Engineer: A tryptophan stands out on the helical face of our target, a DUF6099 family protein from Streptomyces sp. The binder is a nanobody.

Target sequence: MDAVPLIEDTRKALAHSKEAPEIVTEAWQAQALAEAVGIHLVMTGPVEVRVQAGALRETSGRACHSLRGSGQRADGARAARLTGIRDPLSALHGLGGLLNEAWGALVRVAV

Starting nanobody: QVQLVESGGGSVQPGGSLRLSCVVSGYTLSAYMKGWFRQVPGKGLEWVSGINPATGFTYYADSVKGRFTISQDNAKNTVYLQMNSLKPEDTAMYYCAAGFTDYEDDDSKTYWGKGTQVTVSS

This is the structural model for those sequences.
């Protein structure tokens, strides 16, 4: 599955999440997807995005690890469906938007 | 320890402009996300804008798209929010925030400034 639909599915799920456990789950999904896209682009993407992809892999991997808690399951990870990336710049831009929306949602429920 | 200090708030008439600055000190080069939040009294925090230091991409809430511009100057460890075409509903306390993972602690945290007030009124 291409990255863009997976990003949009996660954005929609996050937008419908109202309670802290749901928001933490979708924030974890967002970071797991960002890490998977970063890995894919480092390995097979254009040279022009590899530095950005590597930085994304590293930072999202650490954030994903920090967000991991009870209830996250490998069988529920949307990142496992990633098979290719048709437009690397659109995927990177969409991921940044998703990560910002997840950050805003986490802040709303952490106070 | 990470510290964020905002400046540039004030009072303006509708249609006016302000530029907010946030000086970040500490482990600022490892931040995975920087941005601005705002709070209207009696309401929750609202995310306004973010910048991803790894990609350089900028992001905006729908309510500010086309009017606000986030930028950064890494040499000065400063994040900016240029606010144009200000509306009364933009009146809020504006907070600078940075999210980062400390490599040694393997922990993600958001650090906050104390805020700067923006007031848009006739």
């Amino acid at each position: 599955m291409d990255a863009v639909p997976l990003i949009e599915d996660t954005r929609k799920a996050l937008a419908h999440s109202k309670e802290a456990p749901e928001i933490v789950t979708e924030a974890w999904q967002a970071q797991a997807l960002a890490e998977a896209v970063g890995i894919h682009l480092v390995m097979t993407g254009p040279v022009e995005v590899r530095v950005q992809a590597g930085a994304l892999r590293e930072t999202s991997g650490r954030a994903c690890h920090s967000l991991r808690g009870s209830g996250q399951r490998a069988d529920g990870a949307r990142a496992a469906r990633l098979t290719g990336i048709r437009d690397p710049l659109s995927a990177l831009h969409g991921l940044g938007g998703l990560l910002n929306e997840a950050w805003g949602a986490l802040v709303r429920v952490a106070v | 320890q990470v510290q964020l200090v905002e400046s540039g708030g004030g009072s303006v008439q509708p249609g006016g402009s302000l530029r907010l600055s946030c000086v970040v000190s500490g482990y600022t080069l490892s931040a995975y996300m920087k941005g601005w939040f705002r709070q209207v009294p009696g309401k929750g925090l609202e995310w306004v804008s973010g910048i991803n230091p790894a990609t350089g991409f900028t992001y905006y809430a729908d309510s500010v798209k086309g009017r606000f511009t986030i930028s950064q100057d890494n040499a000065k460890n400063t994040v900016y929010l240029q606010m144009n075409s200000l509306k009364p509903e933009d009146t809020a306390m504006y907070y600078c925030a940075a999210g980062f993972t400390d490599y040694e602690d393997d922990d993600s945290k958001t650090y906050w400034g104390k805020g700067t007030q923006v007031t848009v009124s006739s």

Analyst: That is the target's W103, numbering each chain sequentially rather than by an antibody scheme. Every structure and outcome here is computed, and none is measured. Substitutions are always in the nanobody, and each variant is compared with the working design, the best so far.

Engineer: F57 in CDR2 rests against the target's L92 and H93. Is the F57I variant predicted to bind more tightly than the start?

Analyst: No, less tightly. It has no reliable pose, so I can only infer that a branched side chain replaces the flat ring poorly.

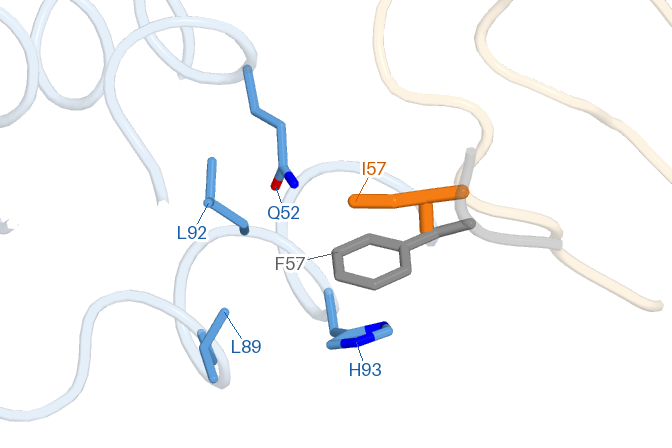
F57I near target L92 and H93, with the old side chain gray, the new one orange and target residues blue. Only one of the repeated predictions is pictured each time, with dashes for its possible hydrogen bonds; the description keeps to bonds found in a majority of the models.

Engineer: M33 in CDR1 touches the target's L99, N100 and W103. Is the nanobody a worse binder after M33Q?

Analyst: No, it is predicted to bind better, and becomes the working design. Q33 keeps only W103, while nanobody T55 gains contact with target L92, and D106 with target H65. A polar amide may suit the edge of N100, though no hydrogen bond appears here.

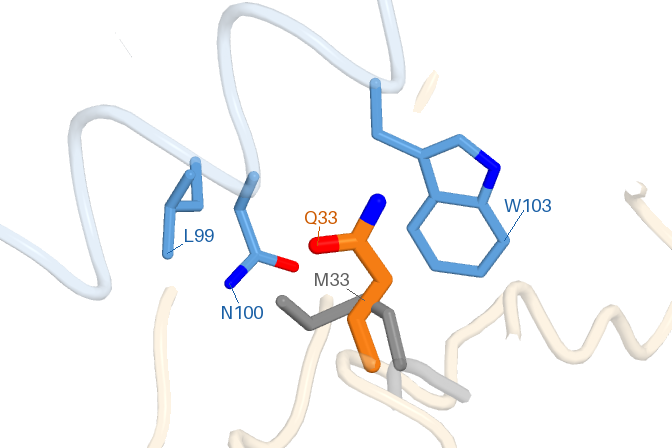
M33Q with target L99, N100 and W103.

Engineer: T101 in CDR3 lies against the target's R62. Does T101V weaken predicted binding?

Analyst: No, it strengthens it, so we keep it. V101 still meets R62, although nanobody D106 loses its H65 contact and backbone hydrogen bond to target S66. A methyl may suit arginine's aliphatic stem better than a hydroxyl does.

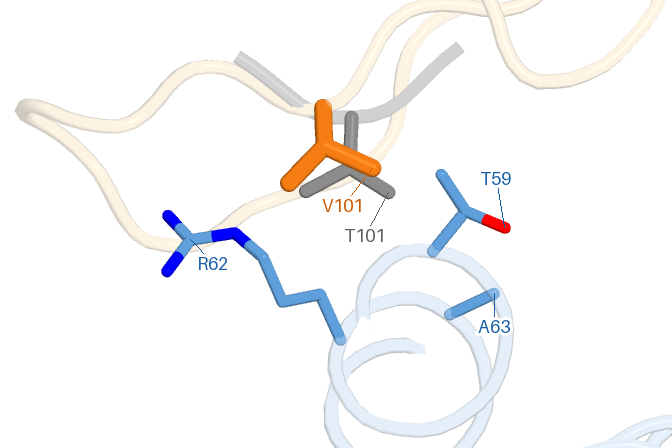
T101V with target T59, R62 and A63.

Engineer: Y59 in CDR2 hydrogen-bonds to the target's H93 backbone and covers H93, G96, G97 and N100. Would Y59Q improve the binder?

Analyst: Probably not; it looks far worse, with no dependable pose. Glycines leave a flat patch on a helix, which a ring presumably covers better than a flexible amide.

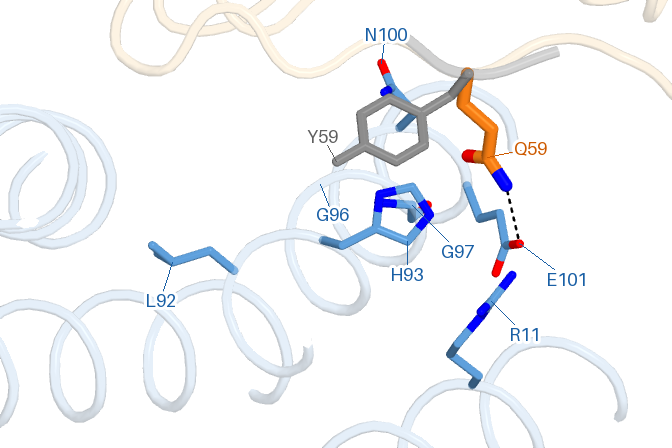
Y59Q with target H93, G96, G97 and N100.

Engineer: Take Y59V+T110P. T110, in CDR3, touches and hydrogen-bonds to the target's W103. Is predicted binding tighter?

Analyst: No, far weaker. The pose shifts: V59 reaches only target G97 and N100, and P110 meets V107. Both original hydrogen bonds vanish, but I cannot apportion the blame.

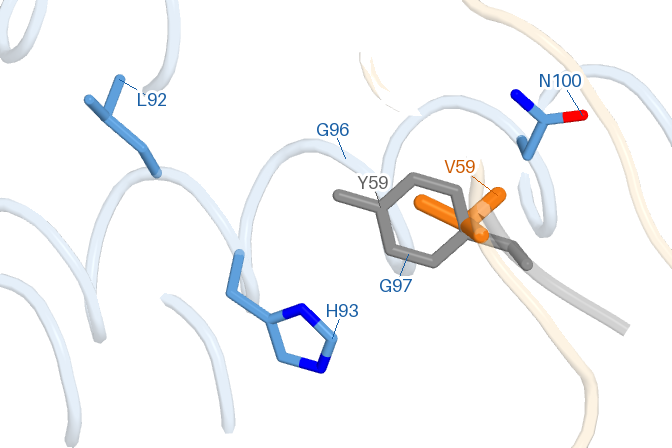
Y59V with target H93, G96, G97 and N100.

Engineer: In Y59D+D102N, the second position is in CDR3, where its backbone hydrogen-bonds to the target's R62. Is this a worse binder?

Analyst: Yes, far worse by prediction, and its placement is uncertain. Losing the tyrosine could suffice, so D102N cannot be judged separately.

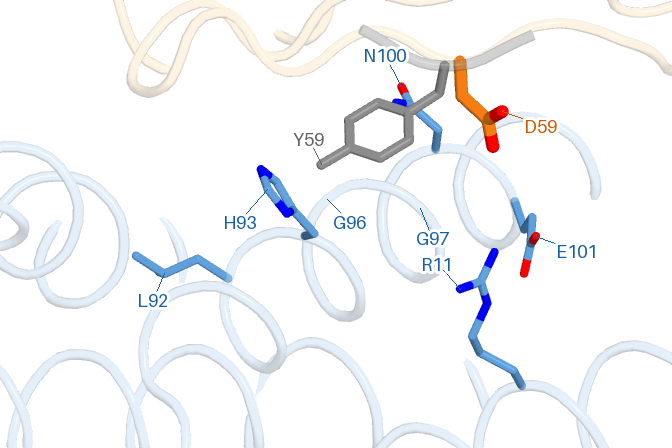
Y59D with target H93, G96, G97 and N100.

Engineer: Does T110Y alone, replacing that partner of the target's W103, make a weaker binder?

Analyst: Yes, much weaker in the model, without a convincing pose. A large ring probably cannot fit where threonine's short hydroxyl reaches the tryptophan.

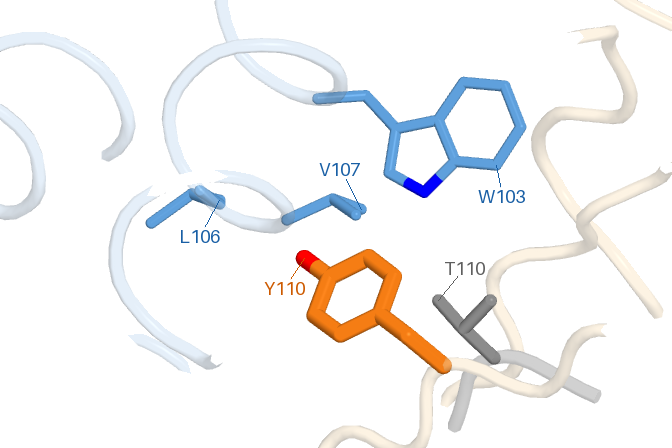
T110Y with target W103, L106 and V107.

Engineer: D107 in CDR3 only grazes the target's S66. Would D107Y help?

Analyst: Probably not; it looks about the same, so D107 stays. The tyrosine reaches target V24 and L67, and nanobody Y103 gains a hydrogen bond to target R62. Extra contacts need not improve a prediction.

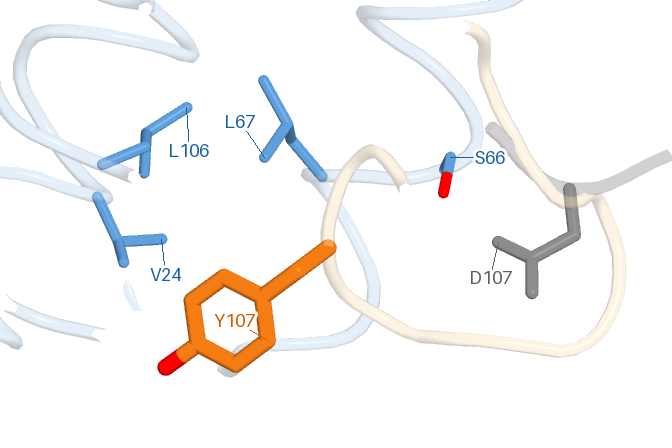
D107Y, with the old binder laid onto the new pose, near target V24, S66 and L67.

Engineer: P53 in CDR2 has no consistent contact with the target. Does the P53L variant bind more tightly?

Analyst: Yes, it is predicted to, and we carry it forward. L53 makes no lasting contact either, but framework W47 regains a hydrogen bond to target N100 that the starting design had. Removing proline may let the loop settle differently.

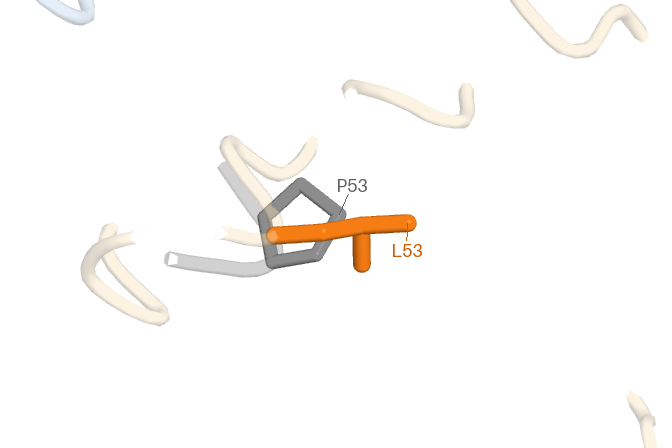
P53L, with no target residue close enough to be drawn.

Engineer: Y59W puts a different aromatic over the target's glycine patch. Is the binder worse for it?

Analyst: Yes, predicted binding is far worse, and no pose is trustworthy. Aromaticity alone seems insufficient: tryptophan is bulkier and lacks the hydroxyl that can reach the target's H93 backbone.

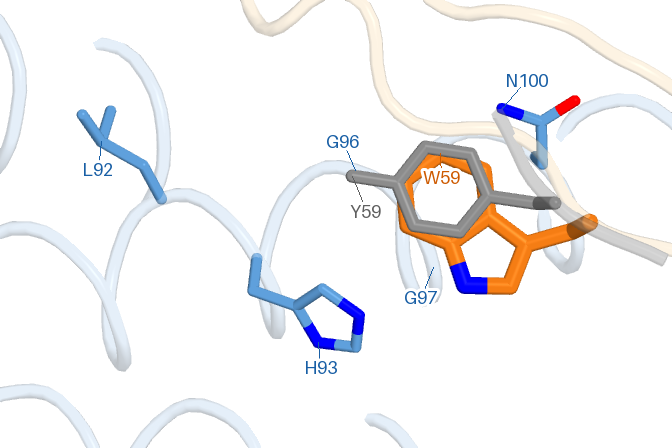
Y59W with target H93, G96, G97 and N100.

Engineer: T55 in CDR2 touches the target's L92, and the backbone of S108 in CDR3 hydrogen-bonds to its S66. Does T55V+S108A weaken binding?

Analyst: No, the prediction is stronger, making this the working design. V55 touches both target L56 and L92, and A108 keeps the backbone bond, which needs no hydroxyl. Nanobody Q33 now hydrogen-bonds to target N100, and N52 meets G96. Valine plausibly suits the leucines, but neither substitution is isolated.

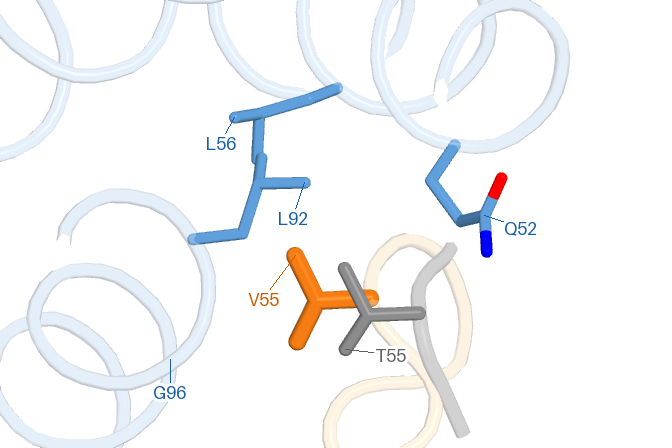
T55V with target Q52, L56, L92 and G96.

Engineer: I51 in CDR2 just brushes the target's N100, while Y59 still bonds to its H93. Would I51L+Y59W be better?

Analyst: Probably not; it looks far worse. L51 remains marginal. W59 covers the same patch as tyrosine without the H93 bond, and nanobody Q33 and W47 lose their bonds to N100. Since Y59W also fares badly alone, it is the likelier cause.

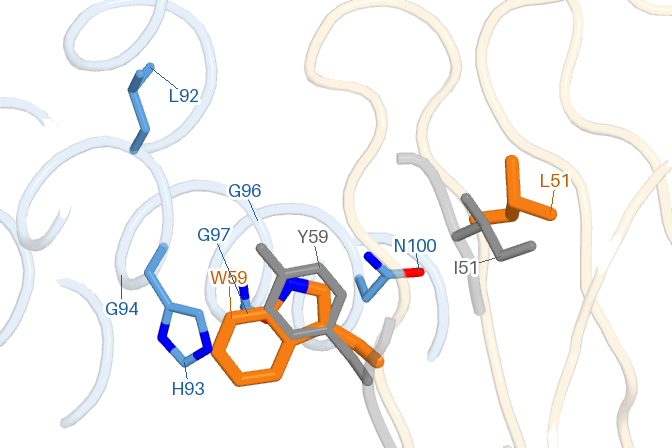
I51L+Y59W with target H93, G96, G97 and N100.

Engineer: Y32 in CDR1 leans on the target's T59. Does the Y32D variant bind more tightly?

Analyst: No, less tightly, as modelled. D32 hardly reaches target A55 and T59, and nanobody W47, N52 and Y103 lose contacts. A short, charged side chain probably cannot replace the ring's surface.

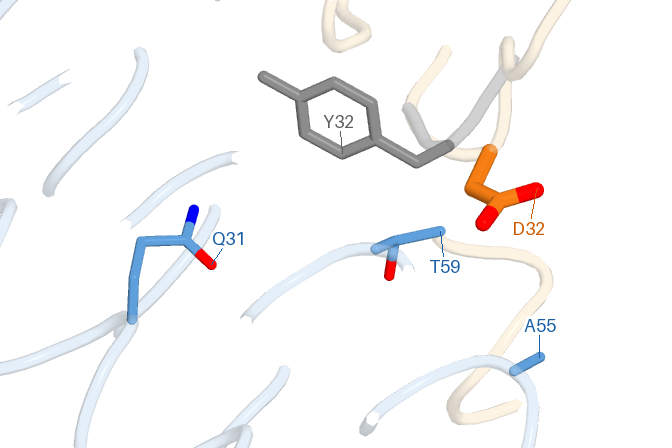
Y32D with target Q31, A55 and T59.

Engineer: N52 in CDR2 sits against the target's G96. Is the binder worse after N52I?

Analyst: Yes, it is expected to bind far worse. I52 touches target G96, L99 and N100, but nanobody Q33 loses its N100 bond. A branched hydrophobe may disturb that polar pairing.

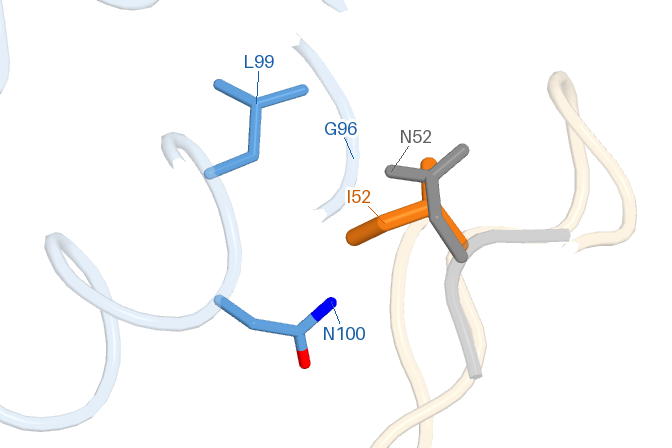
N52I with target G96, L99 and N100.

Engineer: Does Y59L, putting leucine over the target's H93 and glycines, weaken binding?

Analyst: Yes, greatly in the prediction, and the pose is unresolved. Leucine offers neither a flat face nor a hydroxyl, and tyrosine's combination appears to matter.

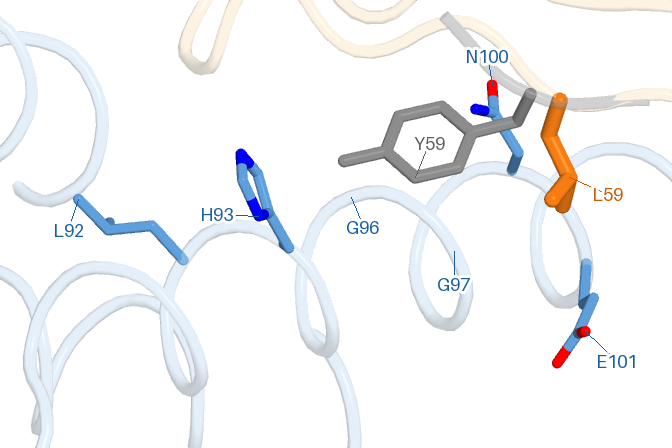
Y59L with target H93, G96, G97 and N100.

Engineer: Would F57L, at the ring touching the target's L92 and H93, improve things?

Analyst: Probably not; it looks far worse. L57 keeps H93 but loses L92, and new hydrogen bonds from nanobody Q33 and V55 do not compensate. As with isoleucine, the ring's breadth seems to be missed.

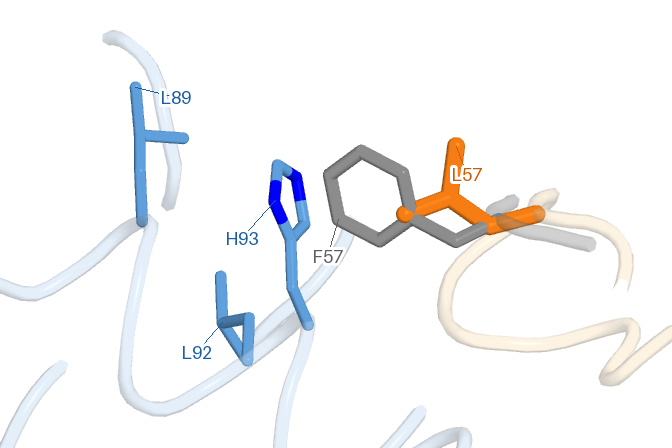
F57L with target L89, L92 and H93.

Engineer: Q33 hydrogen-bonds to the target's N100 and touches its W103. Is the Q33Y variant predicted to bind more tightly?

Analyst: No, far less tightly. Y33 bonds to target Q31 and touches L99, N100 and W103, but neither it nor nanobody W47 hydrogen-bonds to N100. Methionine also touches those residues and ranks below glutamine, so a slim polar group seems preferable to broader coverage.

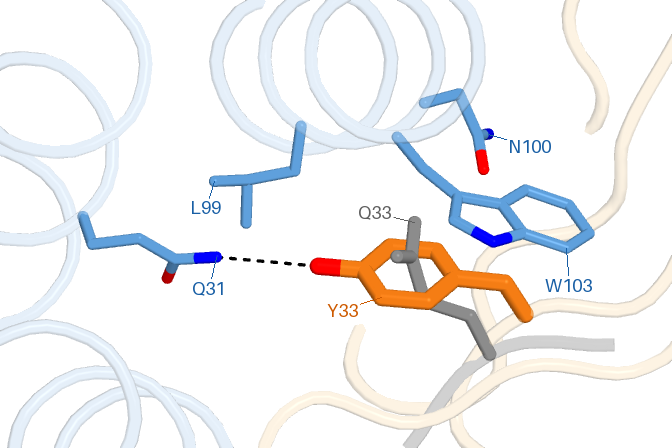
Q33Y with target Q31, L99, N100 and W103.

Engineer: N52 meets the target's G96, and A98 in CDR3 skims its W103. Is the binder worse after N52S+A98G?

Analyst: Yes, far worse by prediction. S52 only grazes target G96 and N100, and G98 stays marginal. Nanobody W47 loses its N100 bond, and A54 its contacts with target A55 and L56. Serine may be too short or glycine may loosen CDR3; the pair cannot tell us which.

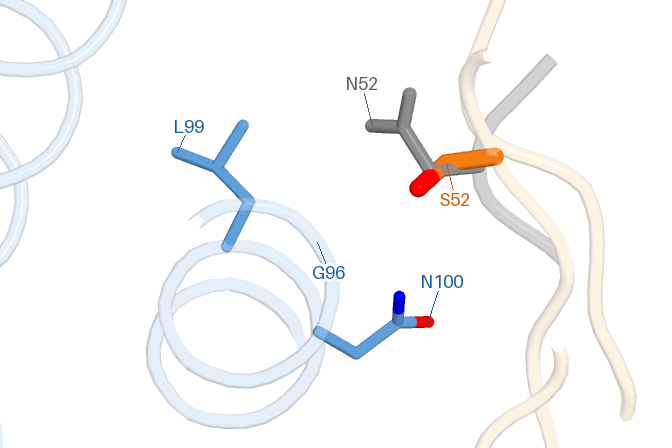
N52S with target G96, L99 and N100.

Engineer: Which design comes out best?

Analyst: The one carrying M33Q+P53L+T55V+T101V+S108A. It has a confidently modelled interface and is predicted to bind far better than the start.

Final nanobody: QVQLVESGGGSVQPGGSLRLSCVVSGYTLSAYQKGWFRQVPGKGLEWVSGINLAVGFTYYADSVKGRFTISQDNAKNTVYLQMNSLKPEDTAMYYCAAGFVDYEDDDAKTYWGKGTQVTVSS

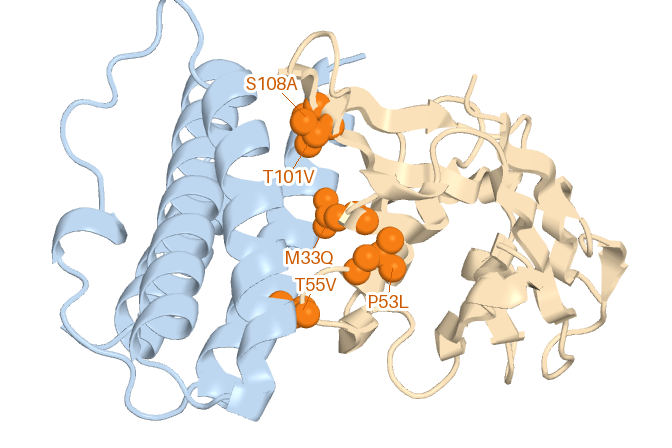
The final complex, with the target pale blue, the binder pale orange and side chains that differ from the start as orange spheres.

Engineer: What does this target want from a binder?

Analyst: The predictions favor tyrosine at nanobody position 59, covering target G96 and G97 and bonding to the H93 backbone, with aromatic F57 beside it and Y32 against target T59. Around target N100 and W103, they favor modest polar side chains at Q33, N52 and T110, along with W47's hydrogen bond. Framework F37, L45 and W112 cover target V107, though no variant tests them.

They also favor valine at 101 against target R62, leucine over proline at 53, and, as a pair, V55 by the target's leucines with A108 bonding through its backbone to S66. They argue against replacing Y59, aliphatic side chains at 57, aspartate at 32, isoleucine at 52, and bulky rings at 33 or 110, even where a substitution adds contacts.